Design review of a nanobody against a CdiI immunity protein

The starting design was a 114-residue nanobody (VHH) that lay against a CdiI immunity protein domain-containing protein from Geodermatophilaceae, using all three CDR loops and one face of its framework. All structures and changes in binding described here were computed, not measured.

Target sequence: MALSLIAEVEALLYRHDPVGINFGDNPDEYRPEAESIVARLPRARSVDDVLALVHEEFVYWFDEDIAGPADRYEDIARDVWAAWLARPSSAS

Starting design: QVQLVESGGGLVQAEGSLRLSCLVSGDVSSIPLLGWYRQAPGKQREFVARINSKGVTAYADSVRGRFTISKDNSKKTLYLQMGSLQPEDTAVYYCRLFNYGDYWGQGTQVTVSS

Predicted complex (target, then binder):
């Protein structure tokens, strides 16, 4: 069974743990970030667009100091973009 | 060192309200991110709410619209106003500080009777 895109992004954010808040017992921690990222994905045209929006969302949710520089999110952006491109079509 | 102490838990009837407090003490110069978590018997600890240094709030779906996170920086206190409480909200509630270290309180029990 395929996870919803929000659930998939939530899980991959939790695995990457870019802000160090995965403590093993909080699997829904990145749900708000996943939701806001997925809401913006339809406007993305490249992995570079995804990198920018992911970093912007983390700065919004966590402040600049915790979120850190954009290049921290390069692997996340690639995984999110791949998940977006692999999503089932609207006919599914 | 940083210490977090929760208070305000207790027994309340369904549809009731409680306000939890979390006092942050110790060597804190800034508090960029604070949150509430809960753990019911036999379940994983789950996210409830977070608030960042600019006052941006995030909520778990299960509590959105019923709970409100807030803080008073002058009192170094984090709050969780819980309304429309239901038996499934029964849990130990923890506050958490996200900074250059990770800090948790001891927890406060909230029990919602039907």
């Amino acid at each position: 069974m395929a996870l919803s895109l929000i659930a998939e992004v939530e899980a991959l954010l939790y695995r990457h743990d870019p802000v160090g808040i995965n403590f093993g017992d909080n699997p829904d921690e990145y749900r708000p970030e996943a939701e806001s990222i997925v809401a913006r994905l339809p406007r993305a045209r490249s992995v570079d667009d995804v990198l920018a929006l992911v970093h912007e969302e983390f700065v919004y949710w966590f402040d600049e100091d915790i979120a850190g520089p954009a290049d921290r999110y390069e692997d996340i952006a690639r995984d999110v973009w791949a998940a977006w491109l692999a999503r089932p079509s609207s006919a599914s | 060192q940083v210490q977090l102490v929760e208070s305000g838990g207790g027994l309340v009837q369904a549809e009731g309200s409680l306000r939890l407090s979390c006092l942050v003490s110790g060597d804190v110069s800034s508090i960029p991110l604070l949150g509430w978590y809960r753990q019911a018997p036999g379940k994983q600890r789950e996210f409830v709410a977070r608030i960042n240094s600019k006052g941006v709030t995030a909520y778990a779906d299960s509590v959105r619209g019923r709970f409100t996170i807030s803080k008073d920086n002058s009192k170094k206190t984090l709050y969780l106003q819980m309304g429309s409480l239901q038996p499934e909200d029964t849990a130990v509630y923890y506050c958490r500080l996200f900074n250059y270290g990770d800090y948790w309180g001891q927890g406060t029990q909230v029990t919602v009777s039907s």

Residues are numbered sequentially along each chain, not by an antibody scheme. The binder's CDR2 met target Tyr60 to Asp63, and its Arg50 paired with target Glu29 and Glu33. CDR1 touched target Phe62 and Ile66, while CDR3 covered the target loop bearing Ile21 and Phe23. From the framework, Tyr37 hydrogen-bonded to target Glu29 and Phe47 rested on target Pro32. Each candidate was made from the baseline, the best design up to that point, and compared with it.

The first candidate combined L33W in CDR1 with R50K in CDR2. Both original residues touched target Phe62, and Arg50 added a hydrogen bond to the target's Glu29 backbone alongside its salt bridges. The pair was predicted to impair binding. Neither new side chain could be placed reliably. Tryptophan may have crowded the site, or lysine may have been unable to reproduce arginine's spread of polar contacts.

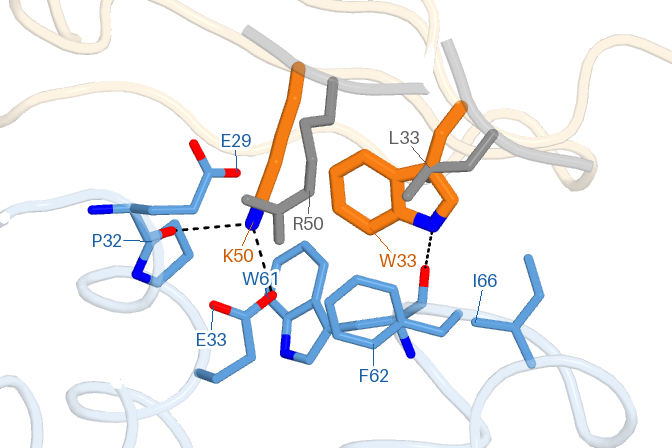
R50K and L33W near target Glu29, Glu33 and Phe62, with old side chains in gray, new ones in orange and target residues in blue. In every panel, a dashed line is a polar contact in that particular model; the text counts only contacts that most of the models share.

Next came A58M in CDR2 with R96K and D102H in CDR3. Binder Ala58 sat against target Pro32 and Trp61. Arg96 bonded to the target's Ile21 backbone and Glu29 side chain and, like binder Asp102, touched target Phe23. The candidate scored below the baseline. The new residues' positions were uncertain, and the loss could not be assigned to any one of them.

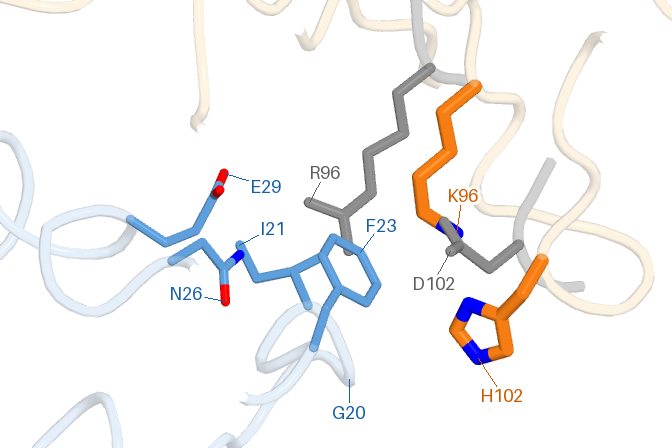
R96K and D102H beside target Ile21, Phe23 and Glu29.

A58L alone replaced the alanine facing target Pro32 and Trp61. The modelled interface deteriorated. Leucine had no dependable placement, but a reasonable inference is that the space against these helical residues suits a methyl group better than a long, branched side chain.

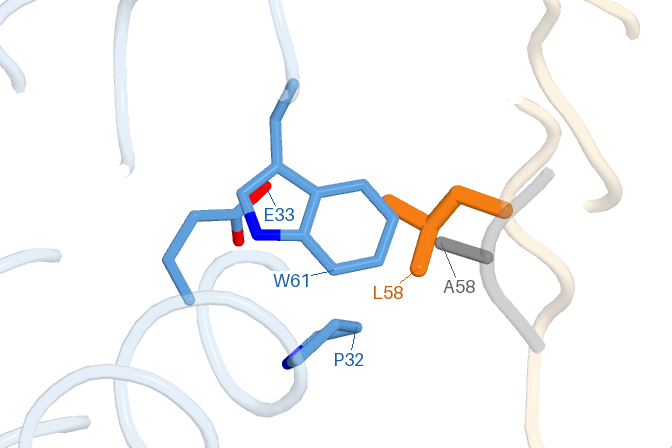
A58L with target Pro32, Glu33 and Trp61.

Another candidate joined N52F and S53K in CDR2 to R96T. Binder Asn52 hydrogen-bonded to the backbone of target Tyr60 and Trp61, both it and Ser53 bonded to target Asp63, and Arg96 engaged target Ile21, Phe23 and Glu29. The combination was predicted to be severely damaging. No trustworthy geometry emerged, though phenylalanine cannot make asparagine's side-chain hydrogen bonds, which may have contributed.

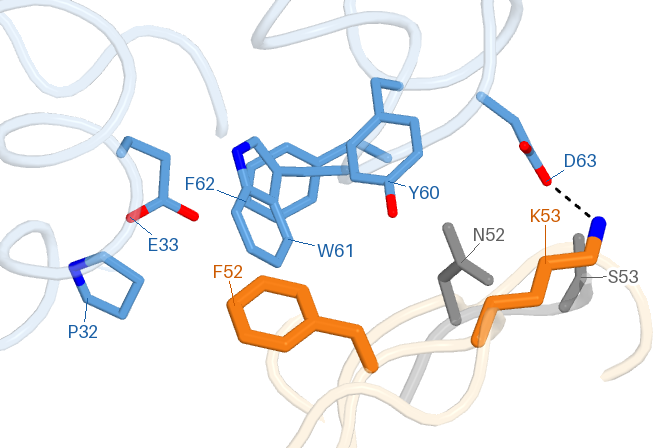
N52F and S53K along target Tyr60 to Asp63.

D102S exchanged the CDR3 aspartate lying on target Phe23 for a smaller, neutral residue. It was predicted to be tolerated, scoring about level, and the starting design remained the baseline. Serine made no lasting target contact, while binder Leu33, Tyr37 and Gln44 picked up target Ile66, Phe23 and Asp25, respectively. The aspartate therefore seemed dispensable.

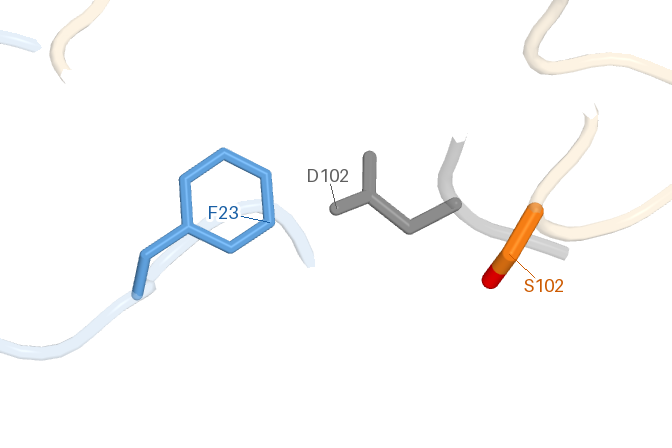
D102S next to target Phe23.

P32I in CDR1 was paired with F98H in CDR3. Binder Pro32 had touched target Ile66, and Phe98 had leaned on target Ile21 and Glu29. The modelled interface improved, and this became the baseline. Ile32 kept the Ile66 contact, while His98 also reached Ile66 and hydrogen-bonded to the backbone of target Val19. Framework Tyr37 and Trp104 gained contact with target Phe23, and binder Glu46 was no longer near the similarly charged target Asp28. Histidine offers a flat ring that can also bond to an exposed loop backbone, a plausible benefit, although neither mutation was tested alone.

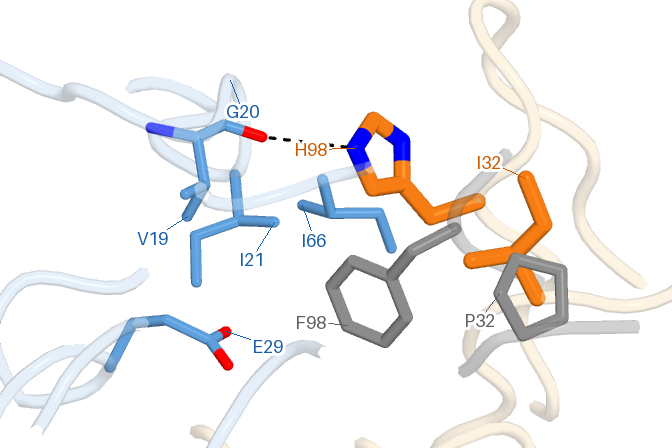
F98H and P32I among target Val19, Ile21, Glu29 and Ile66.

I31L in CDR1 then came with R96M and D102T. Binder Ile31 had no persistent target contact. In this baseline Arg96 touched only target Phe23, which Asp102 merely grazed. The set was predicted to improve binding, and all three mutations were carried forward. Leu31 reached target Asp65, Thr102 settled on Phe23, and Met96 had no stable partner. Binder Arg50 and His98 gained target Ile21 and Gly20, respectively, although some contacts with target Asp63 and Ile66 were lost. Neutral residues may suit the surroundings of the Phe23 ring, but the individual contributions were unresolved.

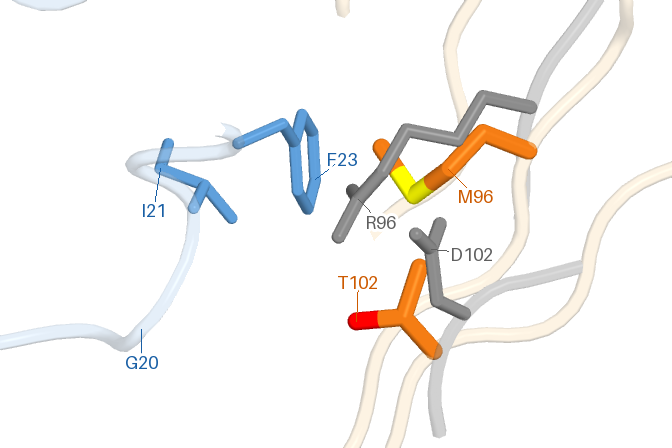
R96M and D102T near target Gly20, Ile21 and Phe23.

N52Q lengthened the binder amide that bonded to the backbone of target Tyr60 and Trp61 and lay against Trp61 and Phe62. The candidate scored about the same as the baseline and was not kept. Gln52 retained the Tyr60 bond and the Phe62 contact but lost Trp61, suggesting that a longer amide could do enough of the same job.

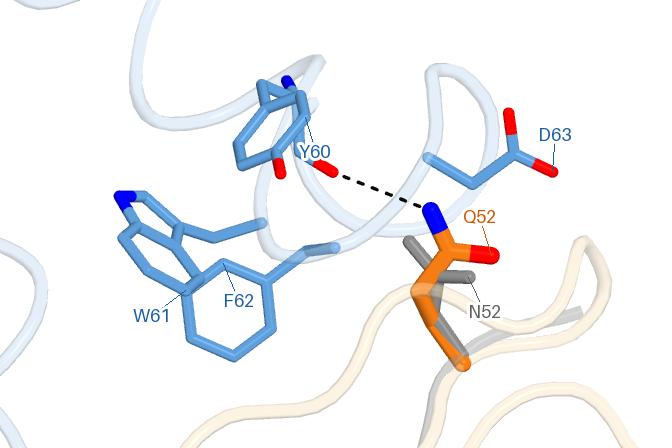
N52Q facing target Tyr60, Trp61 and Phe62.

L33E and S53A altered the binder leucine on target Phe62 and the serine hydrogen-bonded to target Asp63. The modelled interface deteriorated sharply. Glu33 still touched Phe62, Ala53 only brushed Asp63, and nearby CDR1 and CDR3 contacts shifted toward target Ile66. The likely costs were a carboxylate against a hydrophobic ring on an already acidic target and the missing serine hydroxyl, in unknown proportion.

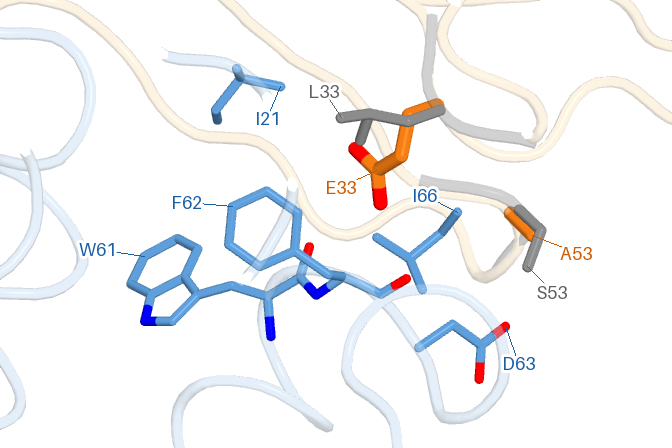
L33E and S53A with target Phe62, Asp63 and Ile66.

I32P restored the original CDR1 proline in place of an isoleucine that by now scarcely reached target Ile66. The reversion was predicted to be advantageous and became the baseline. Pro32 rested on Ile66 again, while binder Leu31 lost target Asp65. Proline's rigid ring may hold the loop in a helpful shape. The result also hinted that the earlier paired gain owed more to F98H, though the surrounding sequence had since changed.

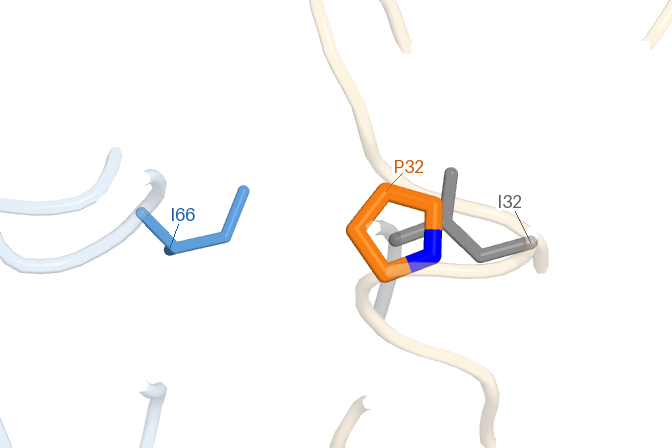
I32P beside target Ile66.

A58S and H98R changed the alanine on target Pro32 and Trp61 and the histidine that bonded to target Val19 and covered Gly20 and Ile21. This candidate scored far below the baseline. Ser58 kept alanine's contacts, and Arg98 bonded to the backbone of both Val19 and Gly20 while still touching Ile21. The contacts did not explain so large a loss.

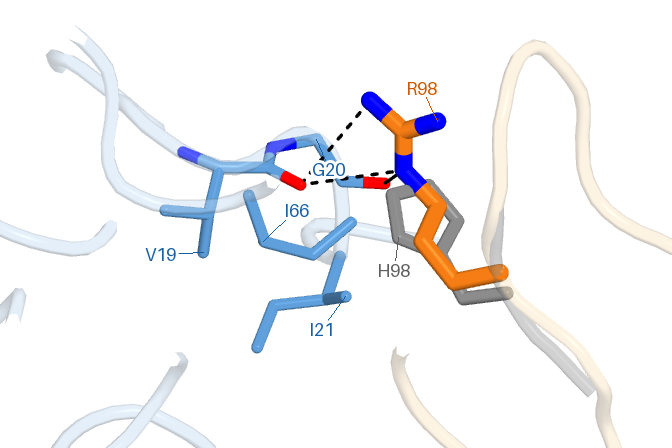
H98R at target Val19, Gly20 and Ile21.

N52Y, H98S and T102R together replaced the asparagine on target Tyr60 to Phe62, the histidine on target Val19 to Ile21, and the threonine on target Phe23. They were predicted to impair binding greatly. None of the replacements could be located with confidence. As with N52F, an aromatic ring at binder position 52 may have fitted poorly, but both times other mutations came with it.

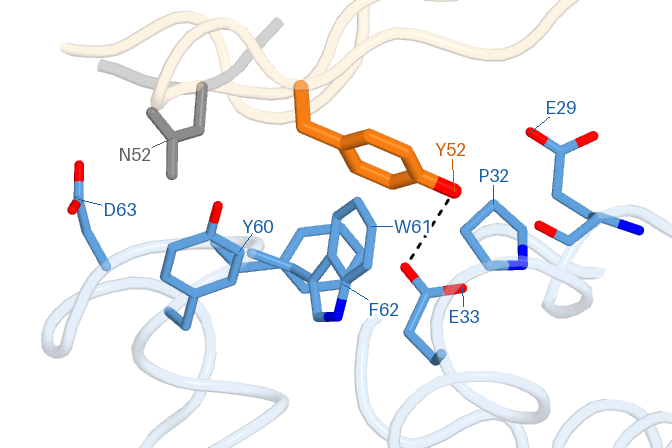
N52Y near target Tyr60, Trp61, Phe62 and Asp63.

A58I with H98D again changed the alanine against target Pro32 and Trp61 and the histidine against target Val19 to Ile21. The modelled interface deteriorated markedly. Asp98 lost the backbone bond and only skimmed the loop. Ile58 kept its neighbours, but the salt bridges from binder Asp61 to target Arg31 and from binder Arg64 to target Glu35 disappeared. Aspartate was probably a poor partner for the loop, and isoleucine's bulk may have displaced the adjoining framework.

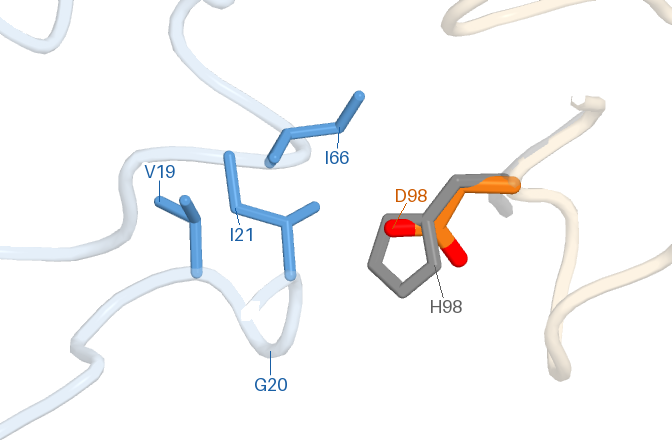
H98D with target Val19, Gly20, Ile21 and Ile66.

P32L replaced the binder proline resting on target Ile66. Predicted binding was essentially unchanged, so proline stayed. Leu32 touched both target Asp65 and Ile66, and its wider reach may have offset the loss of rigidity.

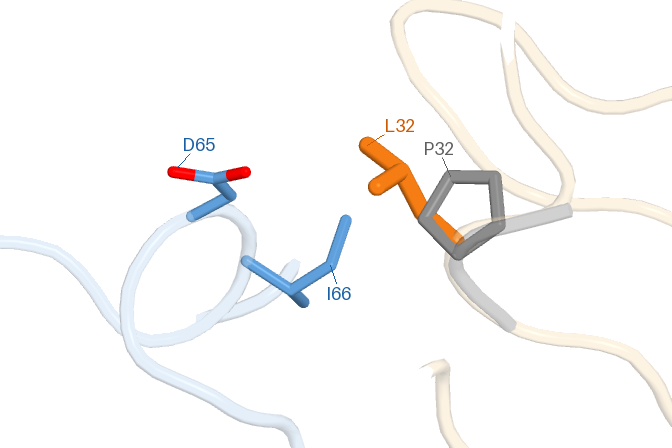
P32L next to target Asp65 and Ile66.

V28I in CDR1 was combined with H98Y and T102D. Binder Val28 had no regular target contact, His98 held target Val19 to Ile21, and Thr102 lay on target Phe23. The result scored far below the baseline. Ile28 remained unengaged and Asp102 still touched Phe23. Tyr98 kept the Val19 bond but traded Gly20 and Ile21 for target Ile66, and binder Asn52 lost its packing against target Trp61 and Phe62. The larger ring may have shifted the binder, or the restored charge may have been costly. Keeping the Val19 bond was evidently not sufficient.

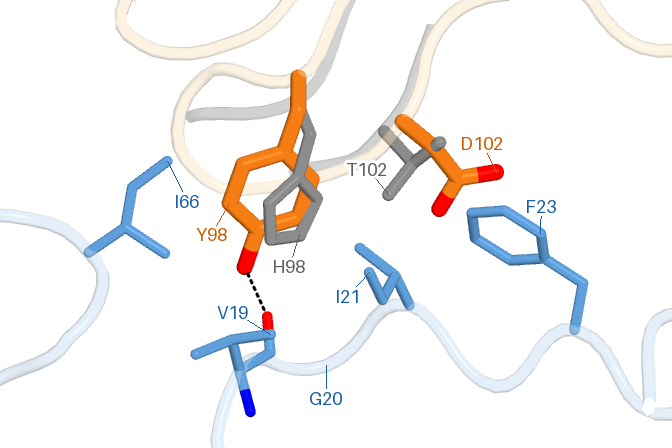
H98Y and T102D among target Val19, Ile21, Phe23 and Ile66.

A58E put a glutamate where alanine met target Pro32 and Trp61. It was predicted to be highly damaging. Glu58 kept those contacts but brought its negative charge close to target Glu33, and the framework salt bridges to target Arg31 and Glu35 were lost, as in the A58I candidate. Repulsion added to crowding would explain a larger loss than leucine caused, although the baselines differed.

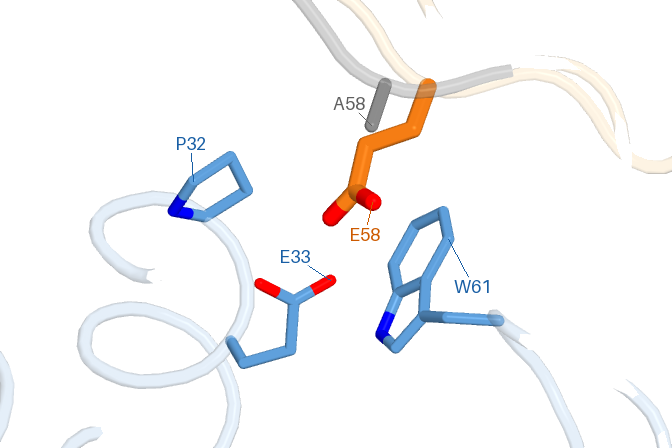
A58E beside target Pro32, Glu33 and Trp61.

The best design overall was the one produced by the I32P reversion. It differed from the start by I31L, R96M, F98H and D102T, scored far above it, and had a confidently predicted interface.

Final design: QVQLVESGGGLVQAEGSLRLSCLVSGDVSSLPLLGWYRQAPGKQREFVARINSKGVTAYADSVRGRFTISKDNSKKTLYLQMGSLQPEDTAVYYCMLHNYGTYWGQGTQVTVSS

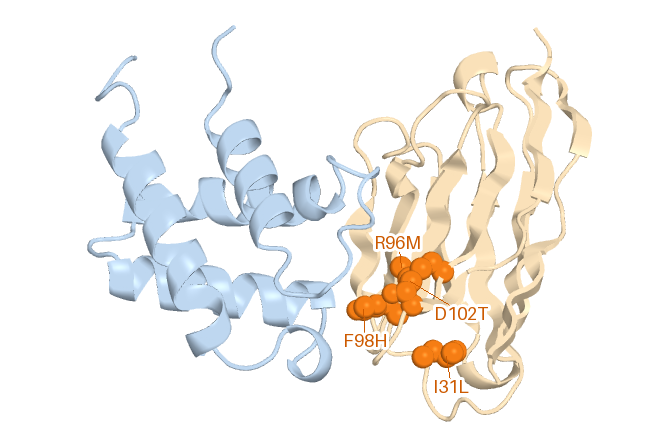
The whole final complex, with the target in pale blue, the binder in pale orange and side chains that differ from the start as orange spheres.

For this target, the predictions favored a binder with histidine at 98 against the target's Val19 to Ile21 loop, and a neutral setting for target Phe23, with Thr102, Tyr37 and Trp104 on the ring and methionine at 96. They favored keeping binder Arg50 between target Glu29 and Glu33, an amide at 52 for the backbone around target Tyr60, serine at 53 for target Asp63, and leucine at 33 on target Phe62. Most of these preferences rested on combined mutations, and the framework contacts were never varied. Single mutations supported proline or leucine at binder position 32, against target Ile66, and alanine at 58, against target Pro32 and Trp61. The predictions argued most directly against bulk or negative charge at binder position 58, and more tentatively against aromatic rings at 52, an acid at 33 and replacing His98.